The starting design was a 92-residue helical minibinder modelled against PapB, a regulatory protein of the pilus subunit operon in Enterobacteriaceae.

Target sequence: MKSSVGQEMSFLLNIRENVLLPGSMSEMHFFLLIGISSIHSDRVILAMKDYLVGGHSRKEVCEKYQMNNGYFSTTLGRLIRLNALAARLAPYYTDESSAFTE

Starting binder sequence: SLTPAQARQILAVLLRRLRYVIESGGDNDELVRILRMIVRVGRYLDDDEEIEELAIVFEILWEIYGDHFDDELEDELDDYIRRARRRIRRSQ

The predicted pose of the binder on its target:
């Protein structure tokens, strides 16, 4: 059984795999992710784009788009979980995963 | 003035809070504040594996968030990492 310190250390040691960091996402990736999400507000979409694609800080984005900090956090969490789920779905849609049969 | 056991208890809370800040898009001022506490409490750890892992965590966070660090935090991180590296050399 992992200690509480060990669990949190493991998360941080793998931070780039466990979170969506600012500026970490291509524009095409972002719009595909939004397209499968339930996010419909243009203001929220542009805010998240500035953060995930543009690399702007949470403070800048929330000020620019008048977005509540709690709502930003909730929205980002939803995108993190959706992105992880999409990554798990990807093999079901790629013929490239059968490259070993060729 | 902290025992290693007390330090671990405090670190578990601080690391969990740091994780939350990072997962929620990071208030960088809060991240810096928590990280400073982690560095200071981490000095009371006595387990080589934990010390080495925490030093690696510090290097990663410095690479990602370092533009927001003040000189004091950078000095404390550097001192911790250098101490941890000496322990690694001694064990090899």
């Amino acid at each position: 059984m992992k200690s509480s310190v060990g669990q949190e250390m493991s998360f941080l040691l793998n931070i780039r795999e466990n979170v969506l960091l600012p500026g970490s996402m291509s524009e095409m990736h972002f719009f595909l992710l939004i397209g499968i999400s339930s996010i419909h507000s243009d203001r929220v979409i542009l805010a998240m784009k500035d953060y995930l694609v543009g690399g702007h800080s949470r403070k800048e984005v929330c000020e620019k788009y008048q977005m509540n900090n709690g709502y930003f956090s909730t929205t980002l969490g939803r995108l993190i979980r959706l992105n992880a789920l999409a990554a798990r779905l990807a093999p079901y849609y790629t013929d490239e995963s059968s490259a070993f049969t060729e | 003035s902290l025992t290693p056991a007390q330090a671990r208890q405090i670190l578990a809370v601080l690391l969990r809070r740091l994780r939350y800040v990072i997962e929620s898009g990071g208030d960088n001022d809060e991240l810096v504040r928590i990280l400073r506490m982690i560095v200071r409490v981490g000095r009371y750890l006595d387990d080589d594996e934990e010390i080495e892992e925490l030093a690696i965590v510090f290097e990663i966070l410095w690479e990602i968030y370092g533009d927001h660090f003040d000189d004091e935090l950078e000095d404390e991180l550097d001192d911790y990492i250098r101490r941890a590296r000496r322990r690694i050399r001694r064990s090899q």

All structures and binding outcomes described here were computed rather than measured.

The binder rested on the target mainly through helices 1 and 3. On helix 1, Leu15 lay against target Val5 and Glu8, Arg19 formed a salt bridge with target Glu8 and touched Phe11, and Ile22 met target Ile15 and Val19. Binder Ser24 and Gly25 made backbone hydrogen bonds to target Ser73 and Tyr51, respectively. On helix 3, Glu53, Leu54, Ile56, Val57 and Ile60 covered a nonpolar strip formed by target Met9, Leu12 and Leu13. Binder Glu63 paired with target Arg16, while Ile64 sat among target Ile15, Arg16 and Leu21.

Each round mutated the incumbent, the best design so far, and was judged against it.

## Round 1

Given Ile64Leu and Glu74Phe, predicted binding dropped. Binder Ile64 had fitted against target Ile15, Arg16 and Leu21, whereas Glu74, on helix 4, had no lasting target contact. Leucine is the same size as isoleucine but branches differently, which may have disturbed the fit. The variant could not be placed reliably, however, and neither mutation was kept.

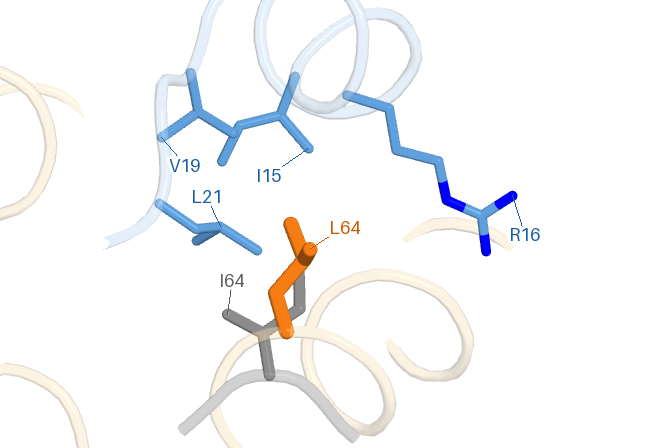
Ile64Leu beside target Ile15, Arg16, Val19 and Leu21, with the old side chain in gray, the new one in orange and target residues in blue. The close-ups each come from a single predicted structure, whose polar contacts are dashed; some don't hold up in repeat predictions, and the text doesn't count them.

## Round 2

The variant with Glu50Asp, Glu53Asn and Ile56Thr was predicted to engage the target more strongly than the incumbent did. On helix 3, Glu50 had only grazed target Val5 and Met9, but the shorter Asp50 settled against Met9. Binder position 53 moved from target Met9 to Leu13, and Thr56 retained the isoleucine's contact with Leu13. Shorter side chains and one less charge may have suited the edge of this nonpolar strip, although no single mutation could be credited. All three were carried forward.

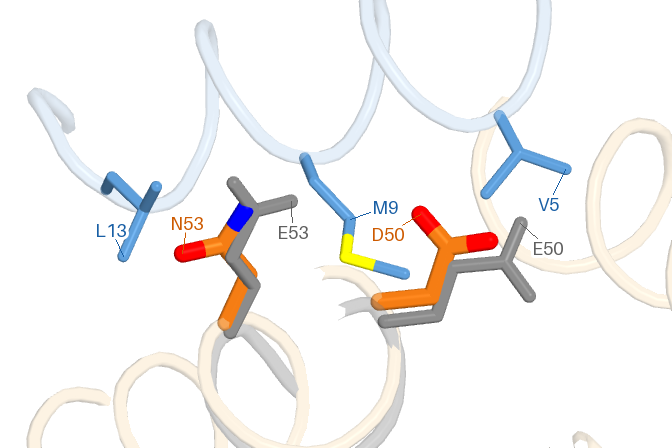
Glu53Asn and Glu50Asp with target Val5, Met9 and Leu13.

## Round 3

With Ile64Leu and Glu74Phe on this new background, the modelled complex appeared less stable than the incumbent's. Binder Leu64 still touched target Ile15 and Leu21 but no longer reached Arg16, and Phe74 found no steady partner. Either the lost packing or the replacement of a charged residue by an unengaged aromatic ring could have been responsible. The incumbent stayed.

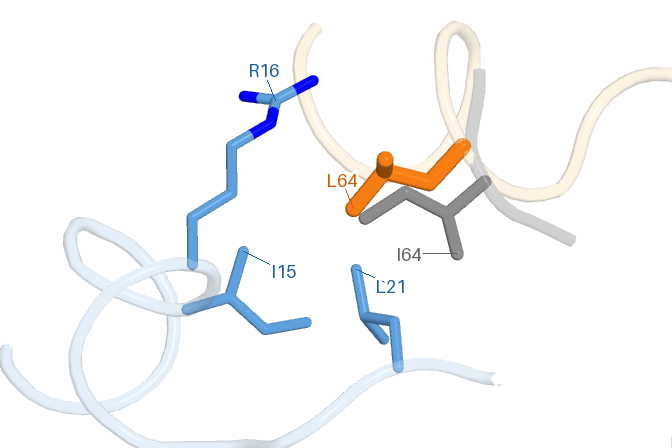
Ile64Leu with target Ile15, Arg16 and Leu21.

## Round 4

Benchmarked against the incumbent, the variant with Ile64Leu and Asp67Ala ranked lower for predicted binding. Binder Leu64 again lost target Arg16, and position 67 made no persistent contact in either form. New packing appeared, from binder Leu18 to target Leu12 and from binder Asn53 and Val57 to target Met9, but evidently did not compensate. The recurring loss suggested that leucine fitted this pose less well, and the pair was discarded.

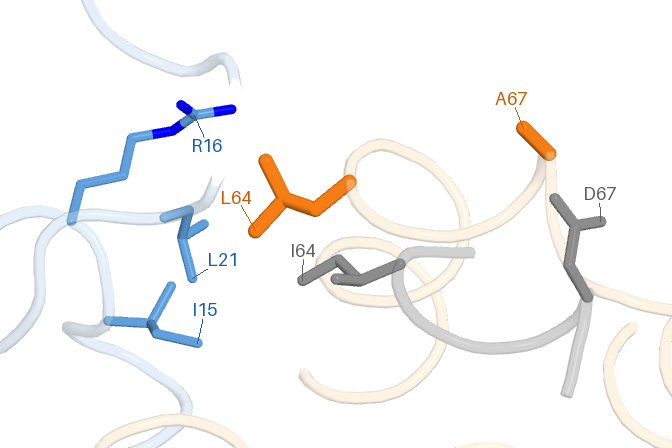
Ile64Leu and Asp67Ala with target Ile15, Arg16 and Leu21.

## Round 5

Predicted binding fell with Ile64Gln alone. No dependable pose emerged, but a polar amide would plausibly be a poor substitute for a hydrocarbon lying between target Ile15 and Leu21, whose side chains offer no hydrogen bonds. Binder Ile64 was retained.

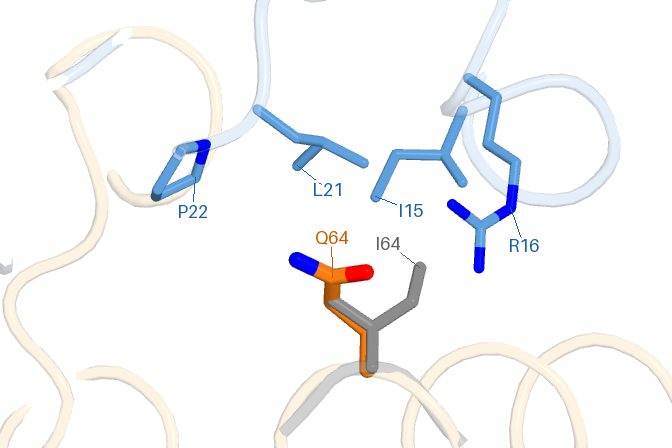
Ile64Gln, overlaid on the earlier pose, with target Ile15, Arg16, Leu21 and Pro22.

## Round 6

The variant with Ala12Met and Leu61Arg was predicted to engage the target far less strongly than the incumbent did. Binder Ala12 had brushed target Ser4, Val5 and Glu8, and Leu61 had brushed target Ile15. Methionine may have crowded the first site, or arginine may have brought charge into nonpolar surroundings at the second. Without a trustworthy pose the cause remained open, and both were dropped.

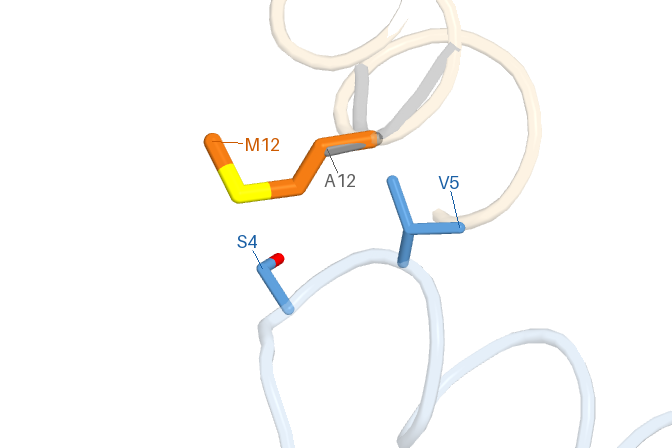
Ala12Met, overlaid on the earlier pose, with target Ser4 and Val5.

## Round 7

Carrying Arg16Gln and Asp27Lys, the modelled complex appeared less stable than the incumbent's. Binder Arg16 had formed a salt bridge with target Glu8, which the shorter, neutral glutamine only skimmed. Loop position 27 had no steady target contact before or after. The lost charge pair was the likelier cause, though it was not isolated, and the incumbent stood.

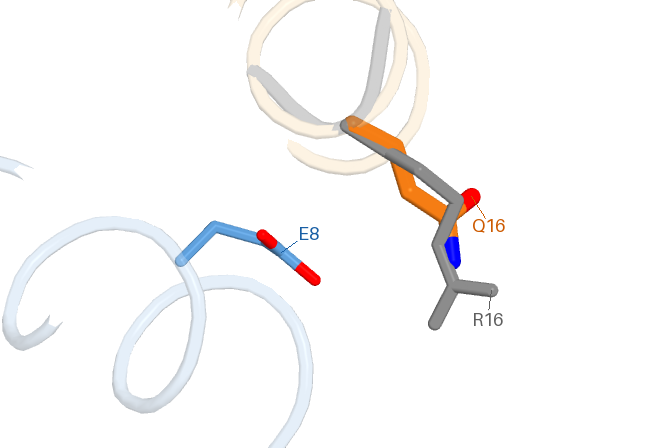
Arg16Gln with target Glu8, the old binder overlaid on the new pose.

## Round 8

Against the incumbent, the Gly25Trp variant ranked lower for predicted binding. This loop glycine had lightly contacted target Tyr51, Arg58, Phe72 and Leu76. Tryptophan may have been too bulky, or the loop may have needed backbone angles that glycine adopts most easily. The variant's placement was uncertain, and glycine was kept.

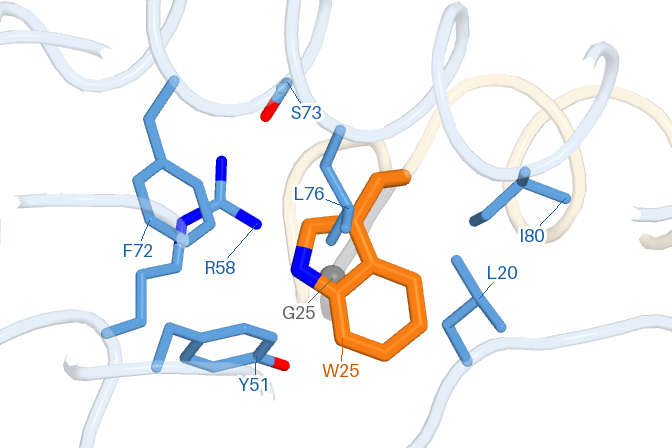
Gly25Trp with target Leu20, Tyr51, Arg58, Phe72, Ser73, Leu76 and Ile80.

## Round 9

Given Ser24Thr, Glu63Ala and Glu74Phe, predicted binding dropped sharply. Binder Ser24 had grazed target Arg58, Phe72, Ser73 and Leu76, Glu63 had bridged to target Arg16, and Glu74 had lacked a steady partner. Alanine could not preserve that salt bridge, but with three mutations and no reliable pose, the decline could not be assigned to it. None was kept.

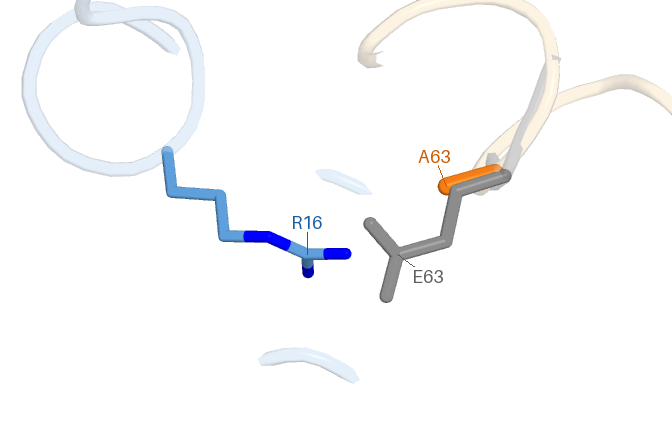
Glu63Ala, overlaid on the earlier pose, with target Arg16.

## Round 10

The variant with Glu63Ala and Ile64Leu was predicted to engage the target more strongly than the incumbent did. The pose shifted. Binder Ala63, without the salt bridge to target Arg16, lay lightly against target Val19, Arg58, Leu76 and Ile80, while Leu64 moved onto target Val19. Binder Ile22 exchanged target Ile15 and Val19 for Phe11, binder Asn53 and Val57 gained target Met9, and binder Arg19 lost its salt bridge to target Glu8.

Each mutation had previously appeared only in lower-ranked variants. One interpretation is that a small, uncharged residue at position 63 let the helix settle by a largely nonpolar patch, in an arrangement that suited leucine at 64. Both were carried forward.

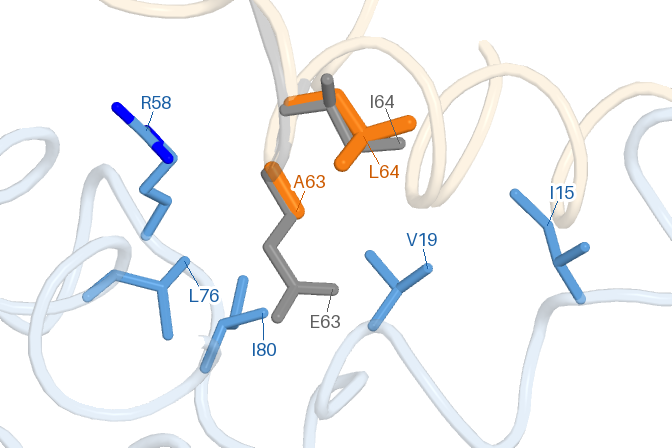
Ile64Leu and Glu63Ala with target Ile15, Val19, Arg58, Leu76 and Ile80, the old binder overlaid on the new pose.

## Round 11

Carrying Trp62Tyr and Gly66Gln, the modelled complex appeared far less stable than the incumbent's. Binder Trp62 had rested against target Arg58, and Gly66 had just reached target Arg58, Asn69 and Ser73. A smaller ring may have covered the arginine less well, or glutamine may have obstructed a close approach. No credible pose distinguished these possibilities, and both mutations were rejected.

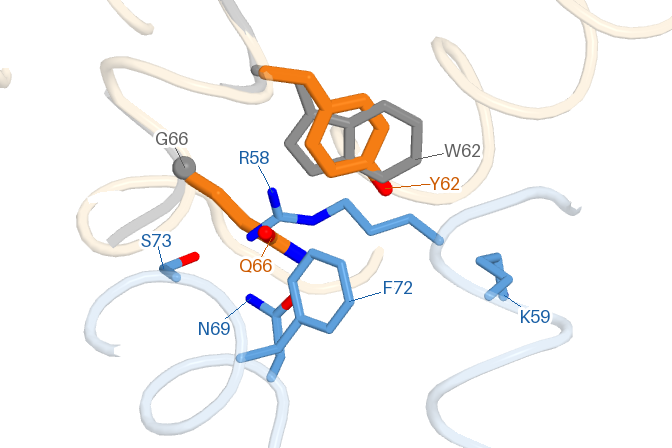
Trp62Tyr and Gly66Gln, overlaid on the earlier pose, with target Arg58, Lys59, Asn69, Phe72 and Ser73.

## Round 12

Compared with the incumbent, the variant with Glu59Arg and Ile60Val ranked far lower for predicted binding. Binder Ile60 had spanned target Leu12, Arg16, Val19 and Leu21; the smaller valine gained Ile15 but gave up Leu12 and Leu21. Binder position 59 moved from target Pro22 to Leu21. Elsewhere, binder Thr56 gained target Arg16, and binder Asp78 lost target Lys59. Poorer filling at position 60, or the charge reversal near a basic target surface, might explain the decline. Neither mutation was kept.

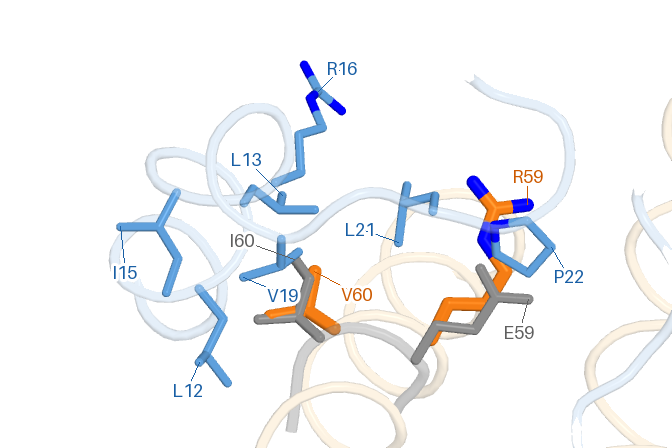
Ile60Val and Glu59Arg with target Leu12, Leu13, Ile15, Arg16, Val19, Leu21 and Pro22.

## Round 13

With Arg19Asn and Ile60Leu, predicted binding fell steeply. The long side chain of binder Arg19 had lain against target Phe11, which asparagine might not reach, and leucine changed the branching at the well-surrounded position 60. Either could have mattered, but the variant had no well-defined placement. The incumbent remained.

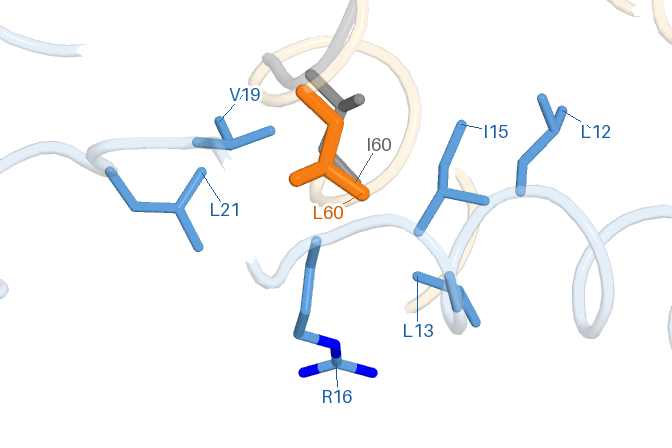
Ile60Leu with target Leu12, Leu13, Ile15, Arg16, Val19 and Leu21.

## Round 14

The variant with Arg16Met, Arg19Val and Leu54Pro was predicted to engage the target much less strongly than the incumbent did. These binder positions had supplied, respectively, the salt bridge to target Glu8 and packing against target Phe11 and Met9. Methionine removed a charge, valine shortened the reach, and proline probably disrupted helix 3. The new contacts could not be established, and all three were discarded.

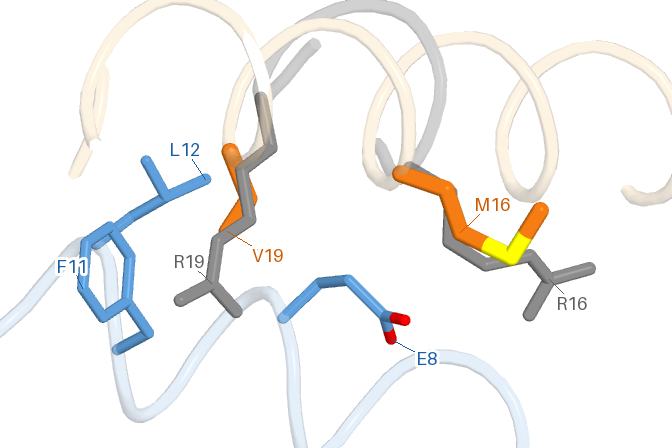
Arg19Val and Arg16Met with target Glu8, Phe11 and Leu12.

## Round 15

Carrying Arg19Ile, Ile60Leu and Leu64Tyr, the modelled complex appeared less stable than the incumbent's. In a shifted pose, binder Ile19 touched target Glu8, Phe11 and Leu12. Binder Tyr64 left target Val19, hydrogen-bonded to target Arg16 and also met target Leu21 and Ser24. Binder Ile22 returned to target Ile15 and Val19, leaving Phe11 to binder Glu23.

However, binder Leu60 held only target Leu13, and binder Asn53 and Val57 lost target Met9. These losses along helix 3 may have outweighed the new contacts. The mutations were not kept.

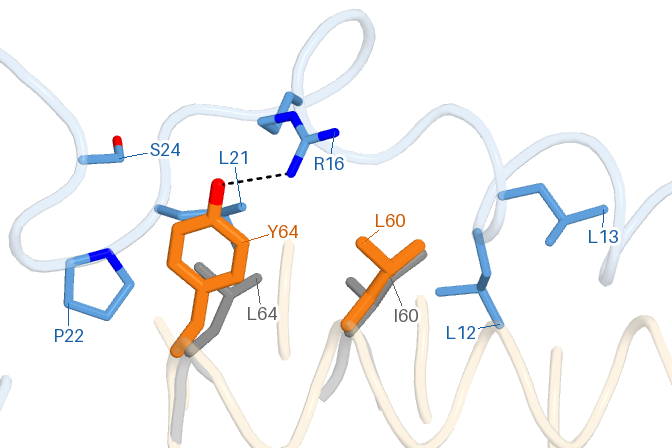
Ile60Leu and Leu64Tyr with target Leu12, Leu13, Arg16, Leu21, Pro22 and Ser24, the old binder overlaid on the new pose.

## Round 16

Benchmarked against the incumbent, the Asp67Ala variant ranked higher for predicted binding. Binder Asp67 had skimmed target Gly70, Ser73 and Thr74, and alanine skimmed only Ser73, so contacts did not explain the gain. Alanine may have stabilized helix 3 or spared an unpaired charge from partial burial. In round 4, the same mutation had accompanied Ile64Leu with Glu63 still present. This time it was kept.

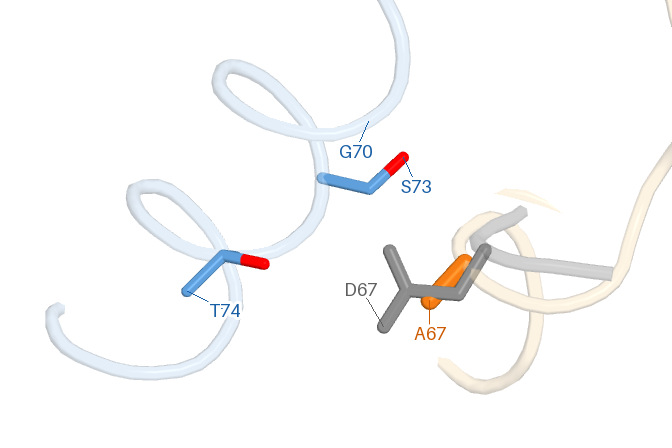
Asp67Ala with target Gly70, Ser73 and Thr74.

## The final design

The best design combined Glu50Asp, Glu53Asn, Ile56Thr, Glu63Ala, Ile64Leu and Asp67Ala, all on helix 3. It ranked far above the start for predicted binding, and its interface was modelled with confidence.

Final binder sequence: SLTPAQARQILAVLLRRLRYVIESGGDNDELVRILRMIVRVGRYLDDDEDIENLATVFEILWALYGAHFDDELEDELDDYIRRARRRIRRSQ

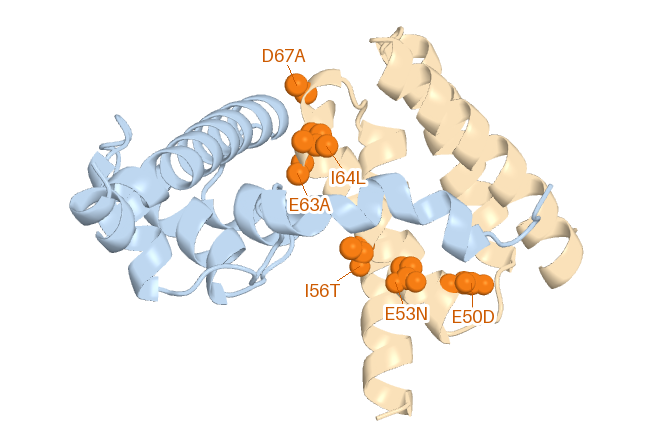
The final complex, with the target in pale blue, the binder in pale orange and side chains that differ from the start as orange spheres.

## What the predictions favored

The predictions favored nonpolar coverage of target Met9, Leu12, Leu13, Val19 and Leu21, supplied by binder Leu15, Leu54, Val57, Ile60, Leu61 and Leu64 and bordered by the short polar Asp50, Asn53 and Thr56. On helix 1, they favored a positive Arg16 opposite target Glu8, with binder Arg19 and Ile22 against target Phe11. The large ring of binder Trp62 lay on target Arg58, while the acidic Glu74, Asp75 and Asp78 of helix 4 met target Asn69 and Lys59. Small, uncharged residues were preferred at binder positions 63 and 67, and leucine at 64 was favored only alongside Ala63.

The predictions argued against tryptophan at binder position 25 and glutamine at 64. Variants replacing binder Arg16, Arg19, Ile60, Trp62 or Gly66, or introducing Pro54 or Arg61, also ranked lower, although each carried other mutations that could share the blame.